The target is a carbohydrate-binding protein from Corynebacterium.

Target sequence: MTIEQVKESIKQLTDDEVEQLGVWIYGDERERRSTLKAVEEAQAEVVKELQNAGKLPLPDALTDPEKLPEDTSDIPEWVNPGTDHSMMYREGDIVRHGDRIVRSTHKGLNHWEPGAHGVDEHIWRDVTERVRPTAPEENTASPGPIPFAPGLPVKEGDLVEYEGVVYKVLSTHTTQSYWPPSESPSLFERV

Starting binder sequence: QRRTPEELVELFRRMLEAYIEYEEEGGDISLESFMKSPDFRSRNYPDFTDEDYQEFDDFFFPLQ

Structure prediction before any mutation:
């Protein structure tokens, strides 16, 4: 359900019902959300405490980002923890899922599947391009540079053209309008 | 009756510690099935209402 669908439903309420909804939103619902966040963080601490005491197992994950292997097959695969809190991932855990490598960014216990609907960088961050060797890509521009455009997936080594100047992509990423090649020396190098 | 976040987490800790003992004694059901067992709940938390159990489950076993 989108916020716009909710707004359309609200138009059908009486003036008194809209007032009651407002009271509920800024009262009970706001408090419930604050409670949920506090509970999630404290729950993670309870589980972590028992794991550190040797009373609960840990999920199989890479926990030290300084020890990222060059061979991604050595990184443990994501396993669906279900409702087993001891198998849910902790902030900073690194796992493999499909052809991607992801790091948990969630402050509480992380049970979400990487790449699922509604799962974004606040839950799992894609770190694949930091750990794997550069490989040939189908969109490598053999015949020449591709014009820069926002939202363009580019690979390390690709050539893009911006305002008449050719740049080499330094890191695989999706282009952004606010990071053009002429102003983004960490992402592009003038050829 | 509304429970505080601290009370809810303490209940979760107690249930998790009970589950650890259950597993050490050879128990083989899941954590969720153990904590949601009507027999476990009625014996250990007889004063909880259906609403109390639903609130606990909403915080600690969220639906998809």
């Amino acid at each position: 359900m989108t916020i716009e669908q909710v707004k359309e439903s609200i138009k059908q309420l009486t003036d008194d019902e809209v007032e009651q909804l407002g009271v509920w939103i800024y009262g009970d619902e706001r408090e419930r959300r604050s409670t949920l966040k506090a509970v999630e963080e404290a729950q993670a601490e309870v589980v972590k405490e028992l794991q550190n005491a040797g009373k609960l197992p840990l999920p199989d994950a890479l926990t030290d980002p300084e020890k990222l292997p060059e061979d991604t097959s050595d990184i443990p695969e994501w396993v669906n923890p279900g409702t087993d809190h001891s198998m849910m991932y902790r902030e900073g855990d690194i796992v493999r899922h499909g052809d991607r490598i992801v790091r948990s960014t969630h402050k509480g216990l992380n049970h979400w599947e990487p790449g699922a609907h509604g799962v974004d960088e606040h839950i799992w961050r894609d770190v694949t391009e930091r750990v794997r060797p550069t490989a040939p890509e189908e969109n490598t521009a053999s015949p020449g540079p591709i014009p820069f455009a926002p939202g363009l997936p580019v690979k390390e080594g690709d050539l893009v053209e911006y305002e008449g100047v050719v740049y080499k992509v330094l890191s695989t990423h999706t282009t952004q309008s606010y990071w053009p090649p002429s102003e983004s020396p960490s992402l592009f190098e003038r050829v | 009756q509304r429970r505080t976040p601290e009370e809810l987490v303490e209940l979760f800790r107690r249930m998790l510690e009970a589950y650890i003992e259950y597993e050490e004694e050879g128990g083989d059901i899941s954590l969720e099935s153990f904590m949601k067992s009507p027999d476990f709940r009625s014996r250990n938390y007889p004063d909880f209402t259906d609403e109390d159990y639903q609130e606990f489950d909403d915080f600690f076993f969220p639906l998809q």

All structures here are predicted, and each verdict on binding is computed from the modelled interface rather than measured.

## Step 1

What does R2M, in the binder's N-terminal loop, do to the starting design?

Prediction: The mutant comes out far behind, and the starting design remains the baseline. R2 has no steady contact with the target, yet with methionine in its place the binder cannot be positioned reliably. The mutation removes a positive charge, but the contacts do not explain so large an effect.

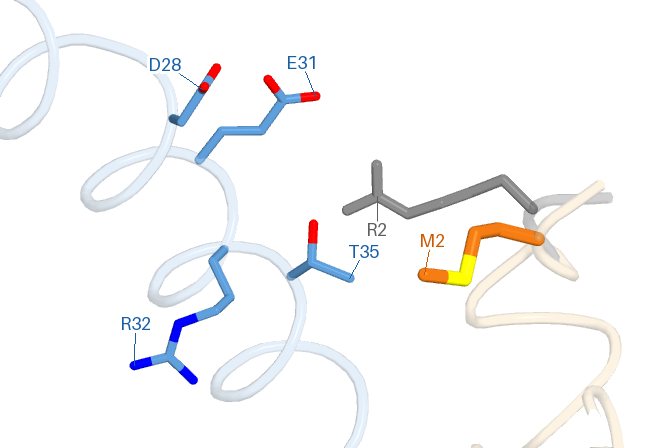
R2M near target D28, E31, R32 and T35, with the old side chain in gray, the new one in orange and the target's residues in blue. Dashes in these pictures mark polar contacts in a single prediction; only those that persist from model to model count as bonds in the text.

## Step 2

How does the binder fare with P5A, near the start of helix 1?

Prediction: It ranks better, and P5A enters the baseline. The proline rests against target T35 and V39, whereas alanine sits against target A38. Binder F59 also loses contact with V39. A small side chain that favors a helix may let this end of helix 1 settle more comfortably on the target.

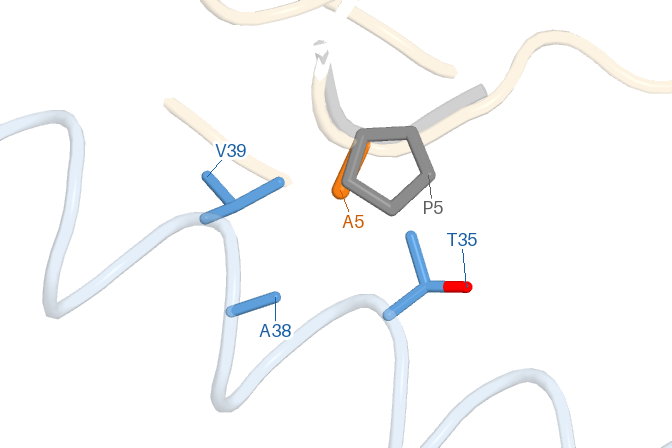
P5A with target T35, A38 and V39.

## Step 3

Further along helix 1, what follows from I20Q?

Prediction: The modelled interface deteriorates sharply, so I20 stays. The isoleucine packs against target L50 and L56, and the glutamine variant finds no dependable placement. Those leucines offer a polar amide no side-chain hydrogen bonds, which suggests that this position needs a nonpolar residue.

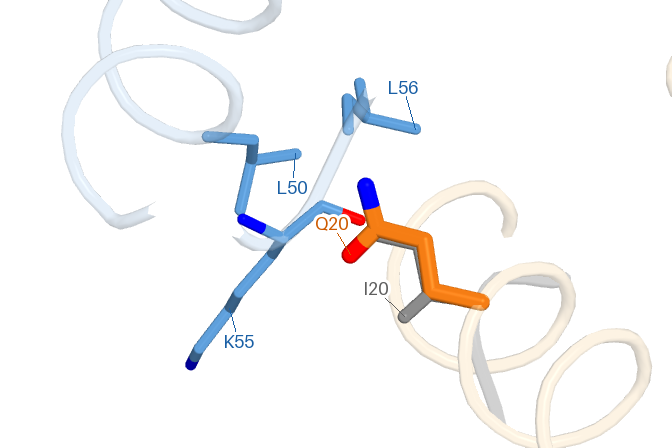
I20Q, overlaid on the baseline pose, with target L50, K55 and L56.

## Step 4

Does L63E, in the binder's C-terminal loop, change the ranking?

Prediction: The variant ranks far worse and is dropped. Neither leucine nor glutamate holds a steady contact with the target here, and the only change elsewhere is that binder F59 regains target V39. An extra negative charge could be unwelcome against this acidic target, but the contacts leave the result unexplained.

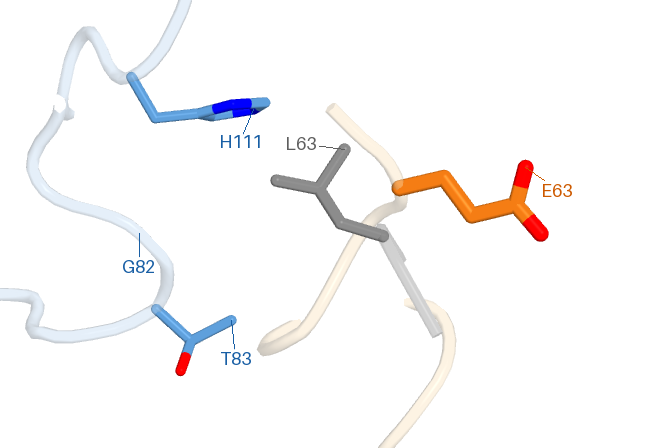
L63E with target G82, T83 and H111.

## Step 5

What happens when R2P/A5G/L63F alters the N-terminal loop, helix 1 and the C-terminal loop together?

Prediction: This combination is predicted to bind much worse, and none of it is kept. In the baseline, binder R2 only grazes target D28, E31 and R32, binder A5 lies against target A38, and binder L63 has no lasting partner. The mutant's position on the target is uncertain. Glycine may loosen helix 1, but this step cannot separate its effect from the others.

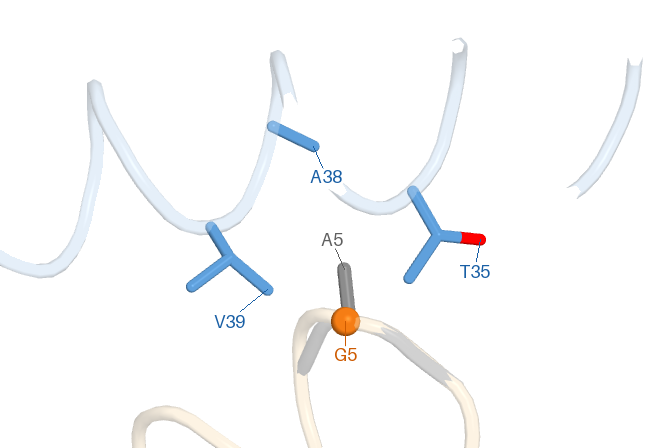
A5G, overlaid on the baseline pose, with target T35, A38 and V39.

## Step 6

How does E17L, on helix 1, compare with the baseline?

Prediction: The two rank about level, and E17 is retained. Glutamate just brushes target L50, while leucine packs against it. Meanwhile binder I20 loses its own contact with L50, so the mutation seems to hand an existing contact to a different residue with little net gain.

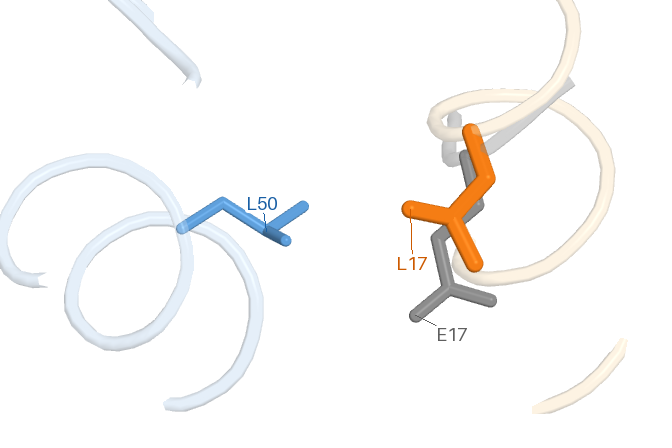
E17L beside target L50.

## Step 7

What is the effect of V9R on helix 1?

Prediction: The design falls far behind, and the baseline is unchanged. Valine fits against target V39 and A42, but with arginine there is no trustworthy model of the complex. A long, charged side chain is probably a poor match for this close, nonpolar contact between helices.

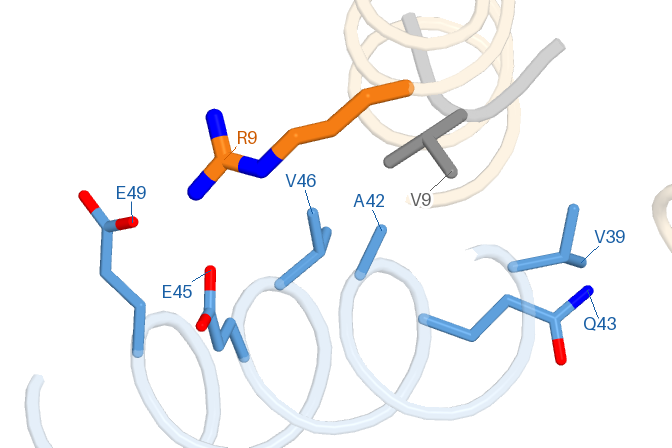
V9R with target V39, A42, Q43, E45, V46 and E49.

## Step 8

Where does A5V/V9Y/I20D, all on helix 1, place the design?

Prediction: It ranks far worse and is set aside. In the baseline, A5 meets target A38, V9 meets target V39 and A42, and I20 meets target L50 and L56. The mutant has no well-defined placement. Added bulk at 5 and 9 could crowd the helices, and aspartate at 20 would put a charge against leucines, but no single mutation can be blamed.

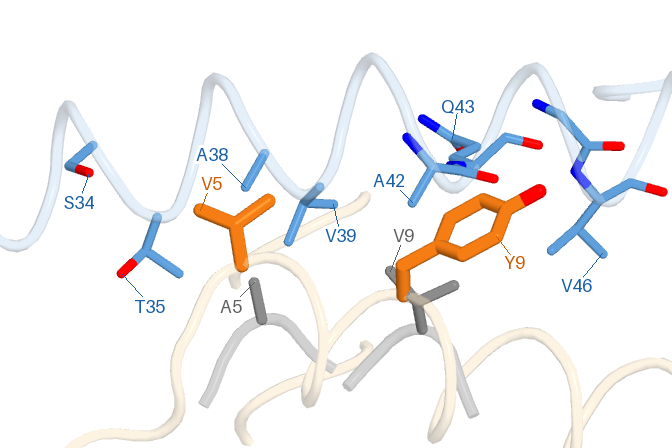
V9Y and A5V, overlaid on the baseline pose, with target residues including T35, A38, V39 and A42.

## Step 9

Does exchanging one basic residue for another on helix 1, R13K, matter?

Prediction: The ranking is essentially unchanged, and the baseline keeps R13. Arginine lies along target V46 and forms a salt bridge with target E49. Lysine keeps the V46 contact but loses the bridge. That ion pair therefore appears dispensable, at least while a long, positive side chain remains.

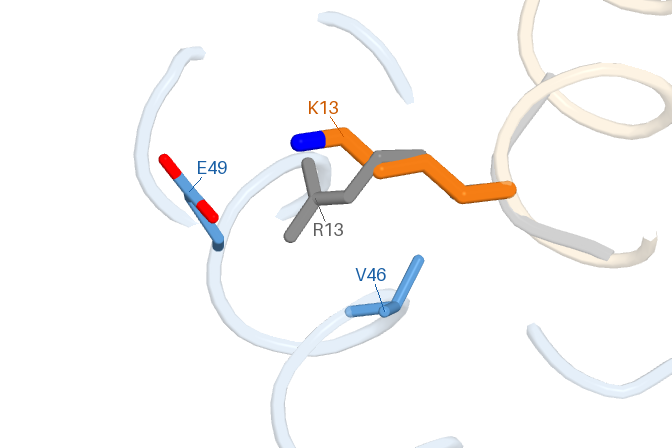
R13K with target V46 and E49.

## Step 10

What comes of V9H, a different substitution on helix 1?

Prediction: The mutant is predicted to bind far worse, so V9 stays. Valine's packing with target V39 and A42 gives way to a complex that cannot be modelled with confidence. Histidine, like arginine, is larger and more polar than valine, so the site seems to call for a compact nonpolar group.

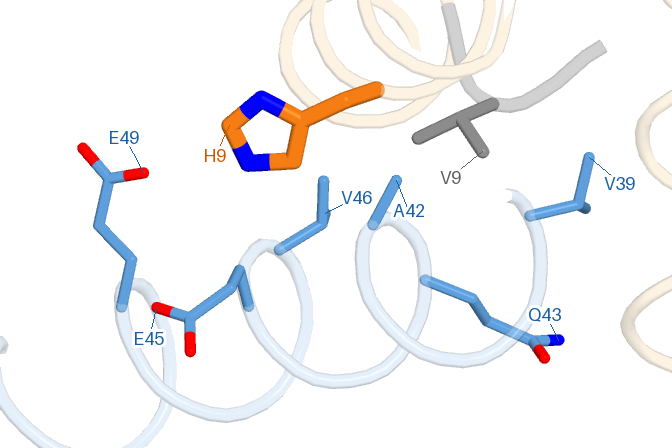
V9H with target V39, A42, Q43, E45, V46 and E49.

## Step 11

What does A5G do on its own in helix 1?

Prediction: The modelled interface deteriorates greatly, and alanine is kept. Its methyl group touches target A38, whereas glycine only skims target V39. Elsewhere, binder F59 trades target T35 for V39, and binder P62 picks up target H111. Lost packing and a more flexible helix are plausible causes. This mutation alone could account for the result of step 5.

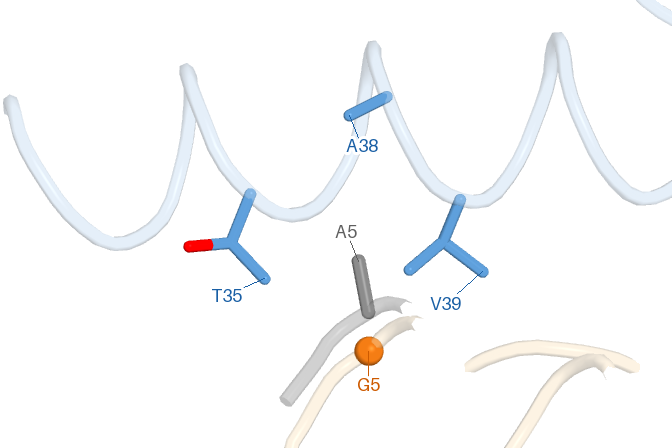
A5G with target T35, A38 and V39.

## Step 12

How does the design respond to F12Y, midway along helix 1?

Prediction: It comes out ahead, and F12Y joins P5A in the baseline. Phenylalanine packs against target Q43, V46, V47 and H85. Tyrosine preserves all of this and adds hydrogen bonds to Q43 and H85. Binder F59 also recovers target V39, while binder E32 loses its hydrogen bond to target T83. The gain likely comes from a hydroxyl that finds polar partners while the ring stays in place.

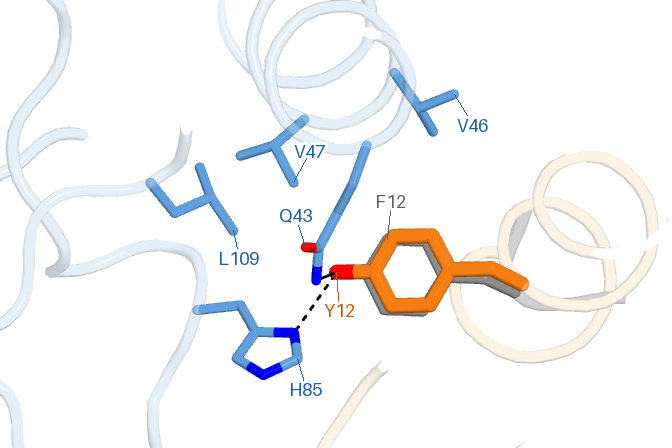
F12Y with target Q43, V46, V47, H85 and L109.

## Step 13

Turning to helix 4, what does F59R bring?

Prediction: The variant ranks worse and is not carried forward. Phenylalanine covers target T35, L36 and V39, but arginine reaches only V39, and binder L8 loses its contact with that valine. A flexible, charged chain appears to cover this largely nonpolar patch less well than an aromatic ring.

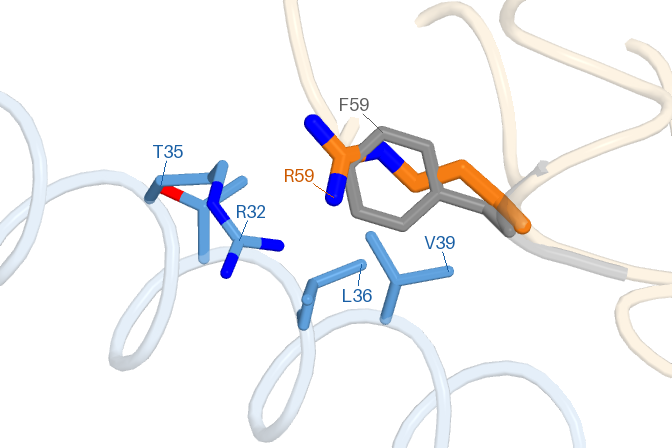
F59R with target R32, T35, L36 and V39.

## Step 14

Back on helix 1, how does Y12T fare?

Prediction: It is predicted to bind much worse, and Y12 remains. Tyrosine packs among target Q43, V46, V47 and H85 and hydrogen bonds to Q43 and H85. With threonine, the binder has no reliable position. Threonine also carries a hydroxyl, but it is probably too short to fill the space that either aromatic residue occupies.

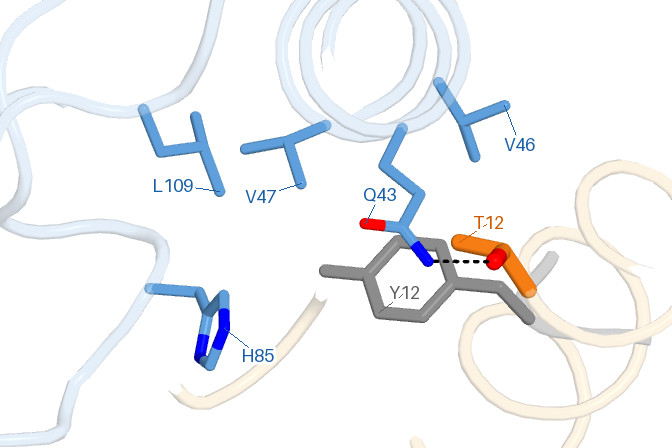
Y12T with target Q43, V46, V47, H85 and L109.

## Step 15

What is the result of I20V/F59Y/L63N, spanning helix 1, helix 4 and the C-terminal loop?

Prediction: The modelled interface improves, and all three mutations enter the baseline. Valine at 20 keeps target K55 and L56 but gives up L50. Tyrosine at 59 covers target T35, L36 and V39, as phenylalanine does. L63 touches target H111 in the outgoing baseline, while asparagine has no steady partner. Elsewhere, binder L16 gains target V47, and binder E32 restores its hydrogen bond to target T83. A small shift in overall fit may be responsible, but the credit cannot be assigned to any one mutation.

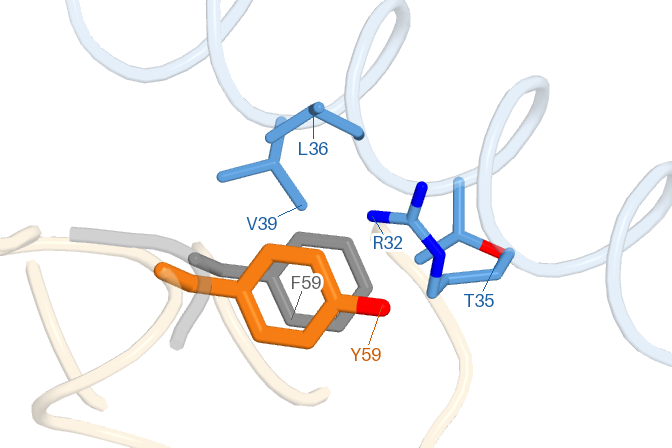
F59Y with target R32, T35, L36 and V39.

## Step 16

How does L16V, on helix 1, affect the design?

Prediction: The mutant comes out behind, so leucine stays. L16 spans target V47, L50 and L56, while valine touches only L50. Both are nonpolar, so the likely problem is reach, with the shorter side chain leaving part of this hydrophobic patch uncovered.

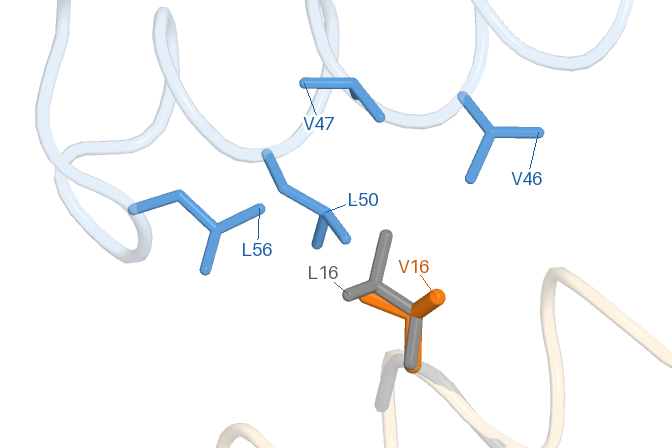
L16V with target V46, V47, L50 and L56.

## Step 17

What does E32D do on the binder's helix 2?

Prediction: It ranks worse, and the baseline keeps E32. Glutamate packs against target T83 and hydrogen bonds to it, whereas aspartate makes no steady contact. A new hydrogen bond from binder Q64 to target H111 does not make up the difference. The charge is unchanged, so the missing methylene probably leaves the carboxylate short of T83.

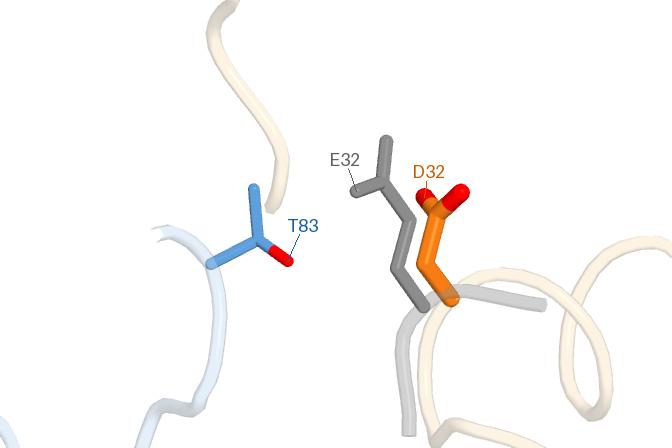
E32D beside target T83.

## The final design

The best design overall is the baseline from step 15, which carries P5A/F12Y/I20V/F59Y/L63N. It ranks far better than the starting binder, and its interface is predicted with confidence.

Final binder sequence: QRRTAEELVELYRRMLEAYVEYEEEGGDISLESFMKSPDFRSRNYPDFTDEDYQEFDDYFFPNQ

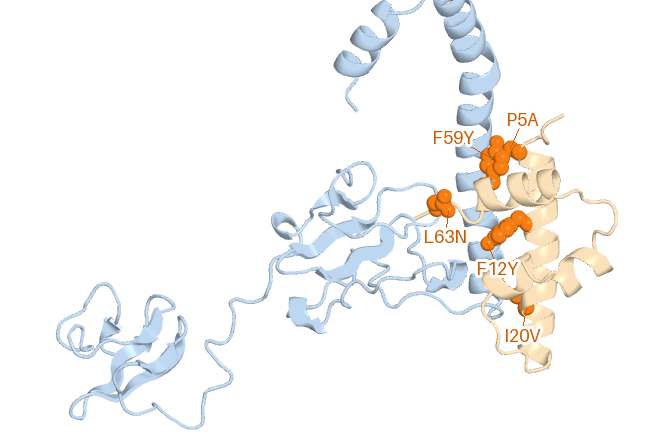
The whole final complex, with the target in pale blue, the binder in pale orange and the side chains that differ from the start as orange spheres.

## What the target wants

The predictions favor a binder whose helix 1 lays closely fitted side chains along the target's mostly nonpolar surface from A38 to L56. Binder position 5 suits alanine, against target A38, and position 9 suits a compact valine, against target V39 and A42. Position 12 needs an aromatic ring, preferably tyrosine, which can also hydrogen bond to target Q43 and H85. Position 16 benefits from leucine's reach, and position 20 accepts isoleucine or valine. Arginine and lysine rank alike at 13.

Beyond helix 1, the models favor an aromatic residue at binder position 59, over target T35, L36 and V39, and glutamate at 32, long enough to reach target T83. Binder L31, F60 and F61 also gather around target H85, with F60 forming a backbone hydrogen bond to it, though no step tests these positions.

The predictions argue against glycine at binder position 5, large polar residues at 9, glutamine at 20, arginine at 59, and shorter side chains at 12, 16 or 32. They also disfavor methionine at 2 and glutamate at 63, so even terminal residues without steady contacts call for care.